Substitutions in a minibinder against a Vagococcus acetyltransferase

The target was ribosomal-protein-alanine N-acetyltransferase from Vagococcus.

Target sequence, possibly one domain of the protein: MLSEYDDTLINQTEGFHVEEVRMIDIPYLQHILKQLYGGKSPWSYTIFLLELSRKDSGSYLKVVYQGEVVGFIGLRLEGEAAHVTNIAILPNYQNRGIGSMLLEKAKQYARVHNKNYVTLEVKASNESAIRLYHRFGFITKGIKRDYYRENHEDAVDMSLYLGADTNEEI

Starting binder sequence: MSALYRRLLRELEEQIEQEIREAKSSRDGEGFSPEFIALLEEVVREFIEYLRENPDDEASQEFIRNFEKFLSQ

All structures and binding outcomes described here came from prediction, and none was measured.

Step 1. Computed scoring of Q15E+E19D against the target placed it far above its parent, the starting design. In binder helix 1, Glu15 lay against target Tyr45 as Gln15 had, and its negative charge added a salt bridge to target Lys34. The shorter Asp19 kept the hydrogen bond to target Thr46, and binder Glu53 in helix 2 gained a salt bridge to target Arg22. The added charge pairing plausibly explained the gain, although neither substitution was tested alone. The variant became the parent.

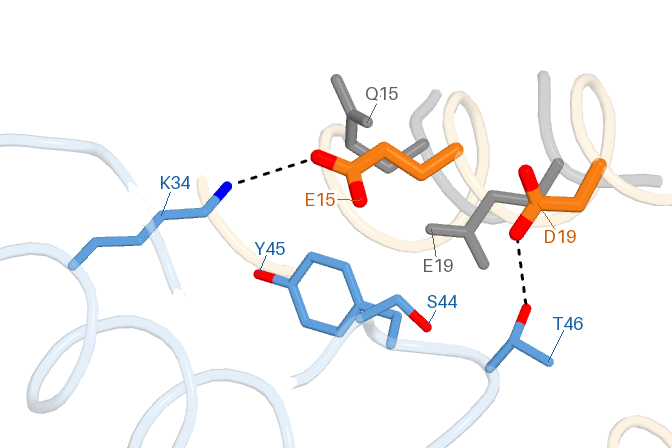
Close-up of Q15E+E19D, with the old side chains in gray, the new ones in orange, and target Lys34, Ser44, Tyr45 and Thr46 in blue. These views use one predicted model apiece and draw its polar contacts as dashes; the text counts only contacts that most of the models share.

Step 2. Checked in silico, I16L+L40Q looked like a large downgrade from the parent. Binder Ile16 had touched target Tyr45, Thr46 and Leu49, whereas the differently branched leucine reached only Tyr45. Binder Leu40 had rested against target Thr46, which the polar glutamine only grazed. Binder Glu11 also lost its hold on target Tyr45, and binder Asp19 its hydrogen bond to Thr46, suggesting that the whole patch had loosened. The parent was retained.

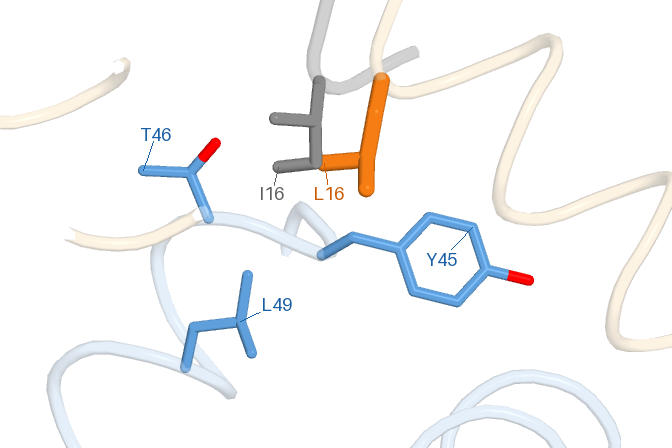
Close-up of I16L with target Tyr45, Thr46 and Leu49.

Step 3. The predicted effect of E11F+F47L was much weaker binding, and the pair was dropped. In the parent, binder Glu11 formed a salt bridge with target Lys34 and a hydrogen bond with target Tyr45, while binder Phe47 covered target Met23, Ile24 and Leu49. The variant could not be placed reliably, so its contacts were unknown. Phenylalanine cannot supply a carboxylate's polar bonds, and leucine offers less surface than an aromatic ring, so either substitution could have contributed.

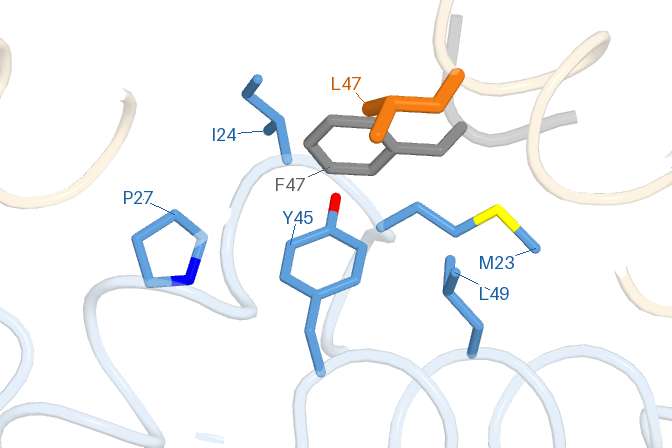
Close-up of F47L with target Met23, Ile24, Pro27, Tyr45 and Leu49.

Step 4. Modelled binding after L39F+V43P was much weaker, and the parent stood. In binder helix 2, Leu39 had contacted target Leu50, and Val43 had contacted target Leu49 and Ser53. No dependable arrangement of the new complex emerged. Proline lacks the backbone hydrogen needed for regular helical bonding and may have distorted the helix, although the bulk of Phe39 could also have interfered.

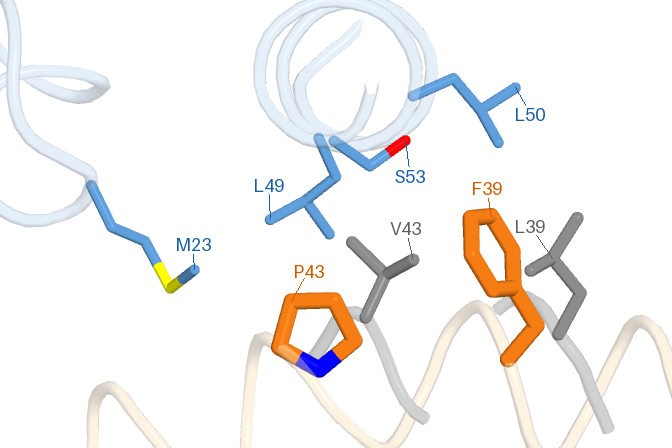
Close-up of L39F+V43P with target Met23, Leu49, Leu50 and Ser53.

Step 5. After Y5F+E11F, the binder was expected to bind far more loosely than the parent, which was kept. Binder Tyr5 had lain against target Ile24, Pro27 and Tyr28 and hydrogen-bonded to the Ile24 backbone. The substitutions removed its hydroxyl along with the binder carboxylate that engaged target Lys34 and Tyr45, and the variant's position on the target was uncertain. The similar result in step 3 cast suspicion on E11F without isolating it.

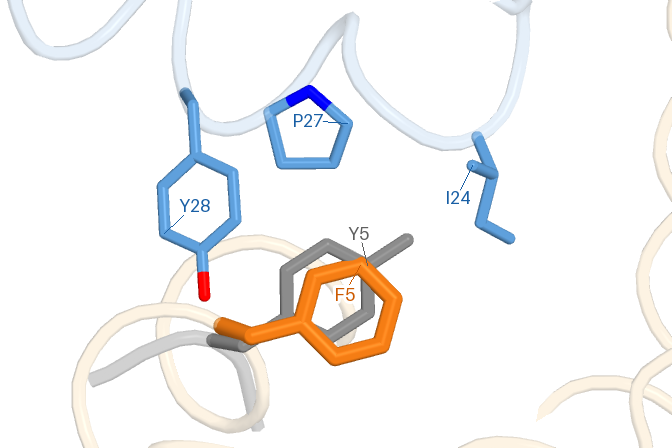
Close-up of Y5F, with the variant laid onto the earlier design's pose, beside target Ile24, Pro27 and Tyr28.

Step 6. Computed scoring put L4N+E53K far below the parent, and neither substitution was carried forward. Binder Leu4 had leaned on target His31, and binder Glu53 had paired with target Arg22. The prediction gave no trustworthy binding geometry for the variant. Lysine would have brought a like charge toward Arg22, and asparagine would have offered His31 less nonpolar surface, so both were plausible causes.

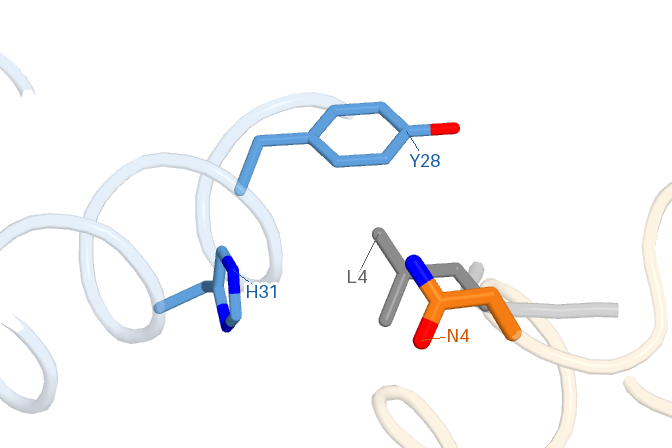
Close-up of L4N with target Tyr28 and His31.

Step 7. Examined in silico, L12M+Y50E looked like an upgrade, and it became the parent. Binder Leu12 had touched target Pro27 and Tyr45, and the longer, flexible methionine also reached target Ile26 and Leu49. Binder Tyr50 had lain across target Arg22, Met23 and Ile24. Glu50 stayed against Arg22 and Met23, adding a salt bridge to Arg22 and hydrogen bonds to the backbone of Met23 and Ile24. Together these gains apparently outweighed the lost packing of binder Tyr5 against target Ile24 and of binder Ile16 against target Thr46.

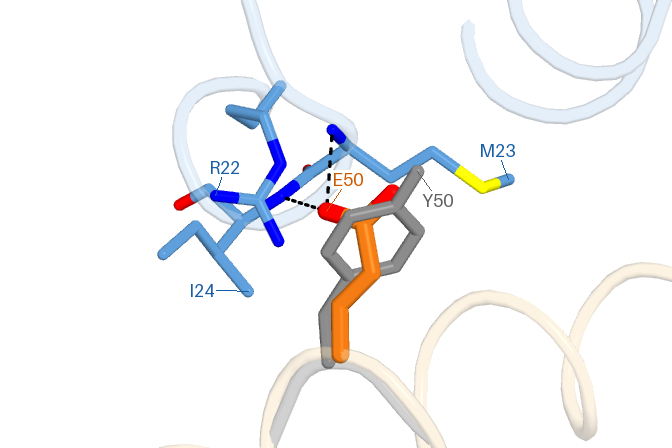
Close-up of Y50E with target Arg22, Met23 and Ile24.

Step 8. The expected effect of E46I+L51V was weaker binding than that of the new parent, which was retained. Binder Ile46 touched target Met23 as Glu46 had, but Val51, shorter than leucine, scarcely reached target Ile24. Binder Glu53 also lost its salt bridge to target Arg22. The added hydrophobicity at position 46 evidently did not offset these losses.

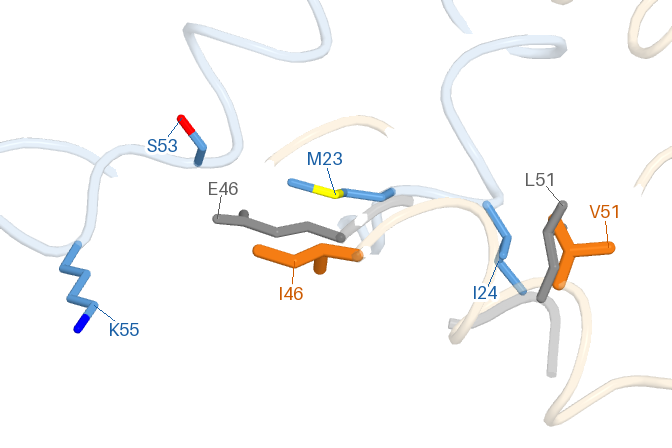
Close-up of E46I+L51V with target Met23, Ile24, Ser53 and Lys55.

Step 9. Predicted binding after D19N+L51F was weaker, so the parent stayed. Binder Asn19 preserved the hydrogen bond to target Thr46, and binder Phe51 the contact with target Ile24, so the direct contacts did not explain the result. Elsewhere, binder Glu15 traded its salt bridge with target Lys34 for hydrogen bonds to the backbone of target Tyr45 and Thr46. Tyr45 gained a hydrogen bond to the backbone of binder Leu8 but lost contact with binder Ile16. The exchange may have been unfavorable overall.

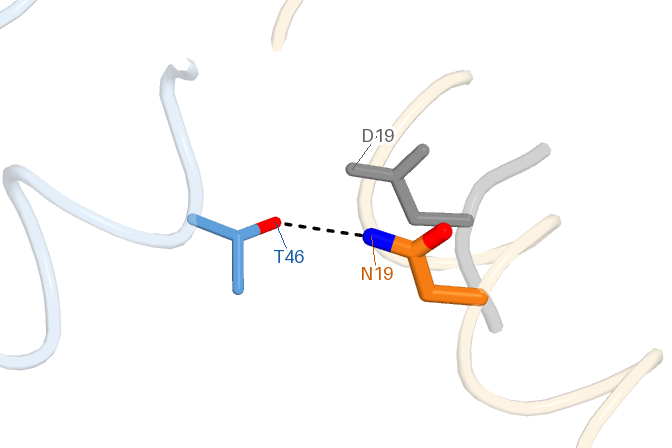
Close-up of D19N with target Thr46.

Step 10. After L4T+L9H, the binder was predicted to hold far more loosely, and the pair was discarded. Binder His9 settled against target Pro27, which Leu9 had only brushed. However, the smaller Thr4 made no consistent contact where binder Leu4 had met target His31, and binder Glu15 lost its salt bridge to target Lys34. As in step 6, the result was compatible with a useful role for Leu4.

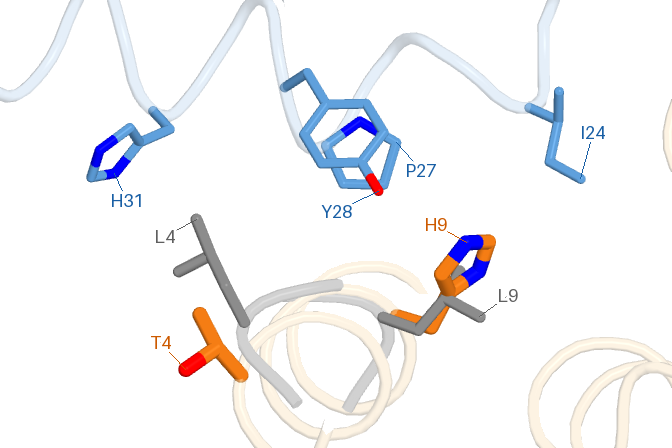
Close-up of L4T+L9H with target Ile24, Pro27, Tyr28 and His31.

Step 11. Scoring of the modelled complex placed Y5T+E11Q far below the parent, which was kept. Binder Thr5 touched and hydrogen-bonded to target Tyr28, but gave up the tyrosine's links to target Pro27 and the Ile24 backbone. The neutral Gln11 hardly engaged target Lys34 or Tyr45, both of which binder Glu11 had held. Binder Leu4 and Glu46 also parted from target His31 and Met23, respectively, so the cost probably extended beyond the substituted sites.

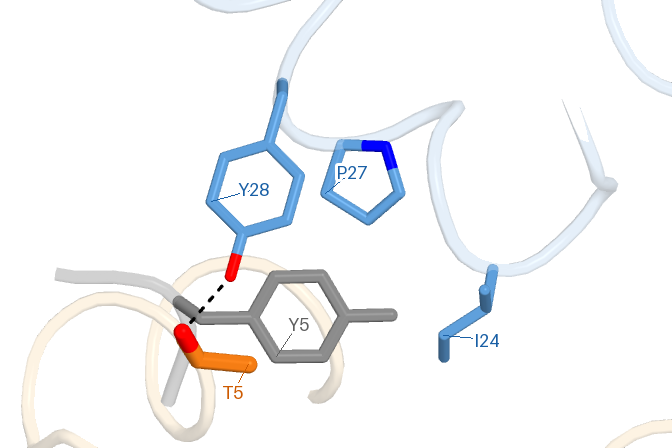
Close-up of Y5T with target Ile24, Pro27 and Tyr28.

Step 12. In silico, E11V+D19Y appeared to be a downgrade, and it was not adopted. Binder Val11, short and nonpolar, made only marginal contact with target Lys34 and Tyr45 in place of the glutamate's salt bridge and hydrogen bond. Binder Tyr19 rested against target Thr46 without the hydrogen bond of Asp19. Nonpolar contact seemed a poor replacement for polar bonds on this part of the target.

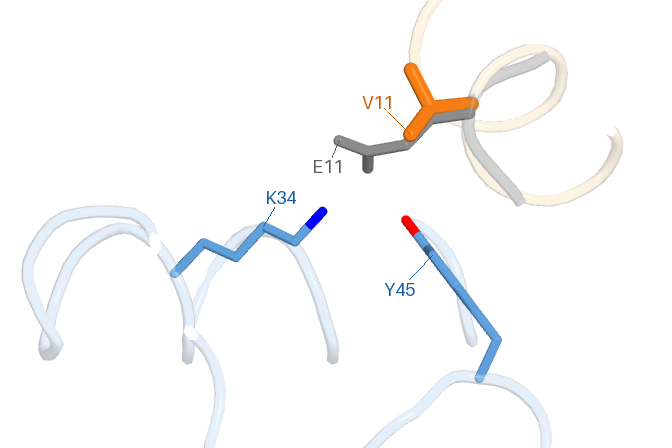
Close-up of E11V with target Lys34 and Tyr45.

Step 13. The computed effect of L8F+L9E was much weaker binding, leaving the parent in place. Binder Leu8 had fitted among target Pro27, Tyr28 and His31, whereas phenylalanine kept only Pro27. Binder Glu9, like Leu9, remained at the fringe of the interface. Contacts were also lost between binder Leu4 and target His31, binder Met12 and target Leu49, and binder Glu15 and target Lys34, where the salt bridge broke. The rigid ring may have fitted poorly and shifted helix 1, although an effect of the new charge could not be excluded.

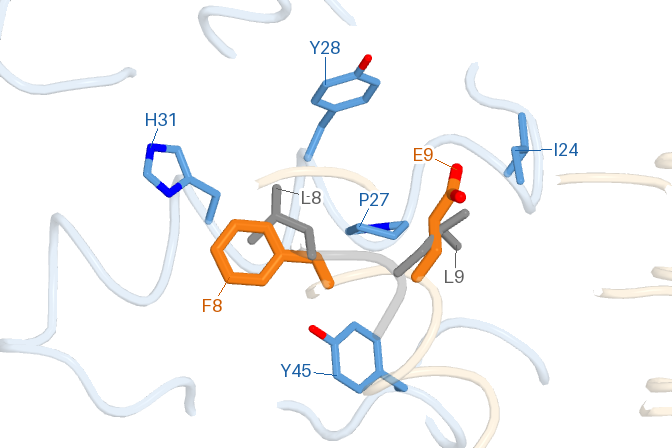
Close-up of L8F+L9E with target Ile24, Pro27, Tyr28, His31 and Tyr45.

Step 14. Modelled binding after Y5M+E50L was about the same, and the parent was retained. Binder Met5 kept the tyrosine's contacts with target Pro27 and Tyr28 but not its hydrogen bond. Binder Leu50 lay against target Met23 and Ile24, without the glutamate's salt bridge or hydrogen bonds. Target Lys34 gained packing from binder Glu11, and target Thr46 from binder Ile16 and Asp19, while binder Leu40 and Leu51 lost their contacts. The altered packing may have balanced the missing polar bonds.

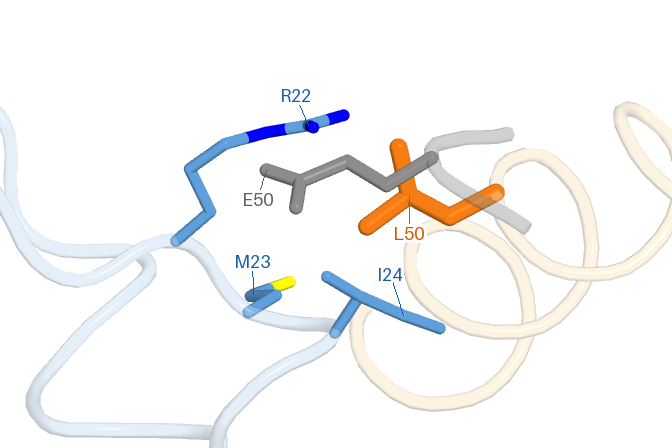
Close-up of E50L with target Arg22, Met23 and Ile24.

Step 15. After Y5R+E15L, the binder was expected to bind more loosely, and the pair was set aside. Binder Arg5 only skimmed target Ile24 and Tyr28, losing the tyrosine's close fit and hydrogen bond. Binder Leu15 still touched target Tyr45 but could not pair with target Lys34 as Glu15 had, and binder Leu4 left target His31. Both poorer packing and the missing charge pair plausibly contributed.

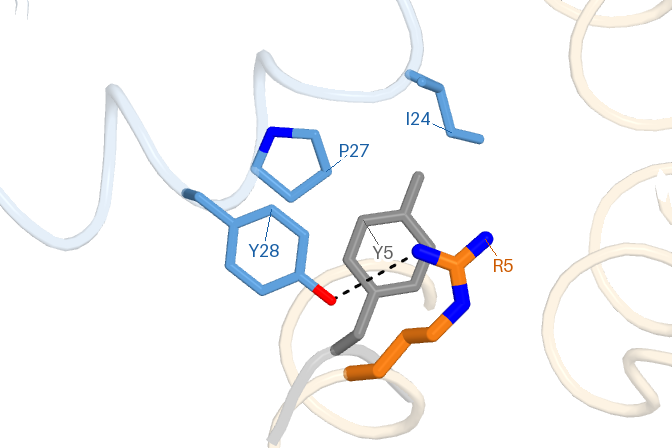
Close-up of Y5R with target Ile24, Pro27 and Tyr28.

Step 16. Computed scoring ranked Y5L+D19N below the parent, which again stood. Of the tyrosine's partners, binder Leu5 kept only target Tyr28, while binder Asn19 maintained the hydrogen bond to target Thr46. Binder Glu15 gained contact with target Ser44 and a hydrogen bond to the target Tyr45 backbone, and binder Glu50 gained packing against target Ile24. As in step 9, however, Glu15 lost its salt bridge to target Lys34 and binder Ile16 lost Tyr45. The recurrence suggested a link to D19N, though that substitution was never tested alone.

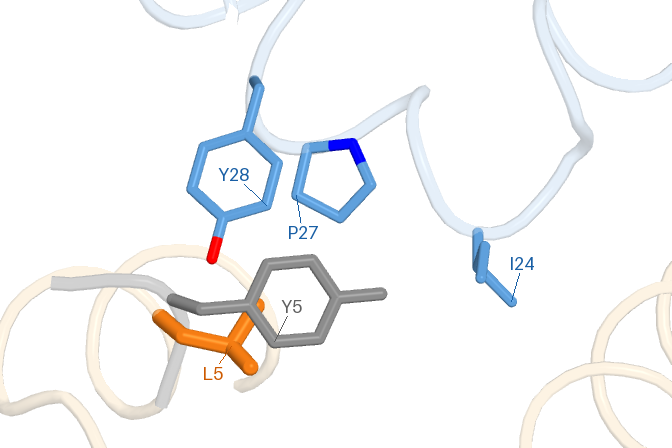
Close-up of Y5L with target Ile24, Pro27 and Tyr28.

The best design overall was that of step 7, carrying L12M+Q15E+E19D+Y50E. It was predicted to bind far better than the starting design, and its interface was modelled with confidence.

Final binder sequence: MSALYRRLLREMEEEIEQDIREAKSSRDGEGFSPEFIALLEEVVREFIEELRENPDDEASQEFIRNFEKFLSQ

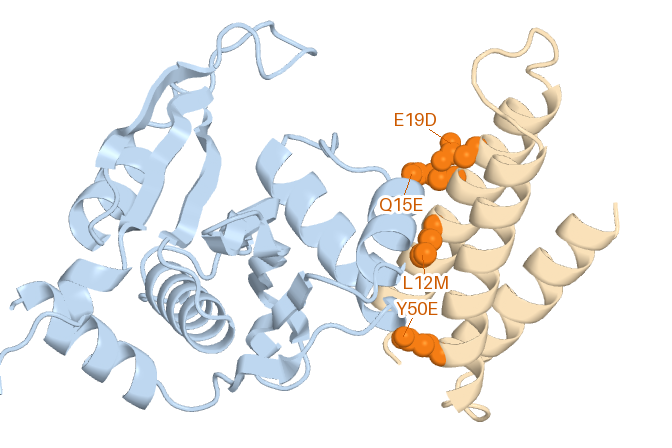
The whole final complex, with the target in pale blue, the binder in pale orange and the side chains that differ from the start as orange spheres.

Taken together, the predictions favored a largely hydrophobic face on two helices, bordered by acidic side chains. Because substitutions came in pairs, the preferences at single positions remained inferences. In binder helix 1, Leu4 and Leu8 covered the target surface around His31, and Met12 and Ile16 met target Tyr45 and Leu49. Binder position 5 appeared to need a side chain spanning target Pro27 and Tyr28, as tyrosine and methionine did. In binder helix 2, Leu39, Leu40, Val43, Phe47 and Leu51 supplied nonpolar cover for target Met23, Ile24, Thr46, Leu49 and Leu50.

Around that face, the predictions favored binder Glu11 and Glu15 opposite target Lys34 and Tyr45, binder Asp19 beside target Thr46, and binder Glu50 and Glu53 opposite target Arg22, although leucine at position 50 was tolerated alongside Met5. They disfavored variants that removed the acid at binder position 11, 15 or 19, reversed the charge at 53, or put proline within helix 2. Variants with small polar residues at position 4, phenylalanine at 8, or reduced packing at 16, 40, 47 or 51 also ranked lower.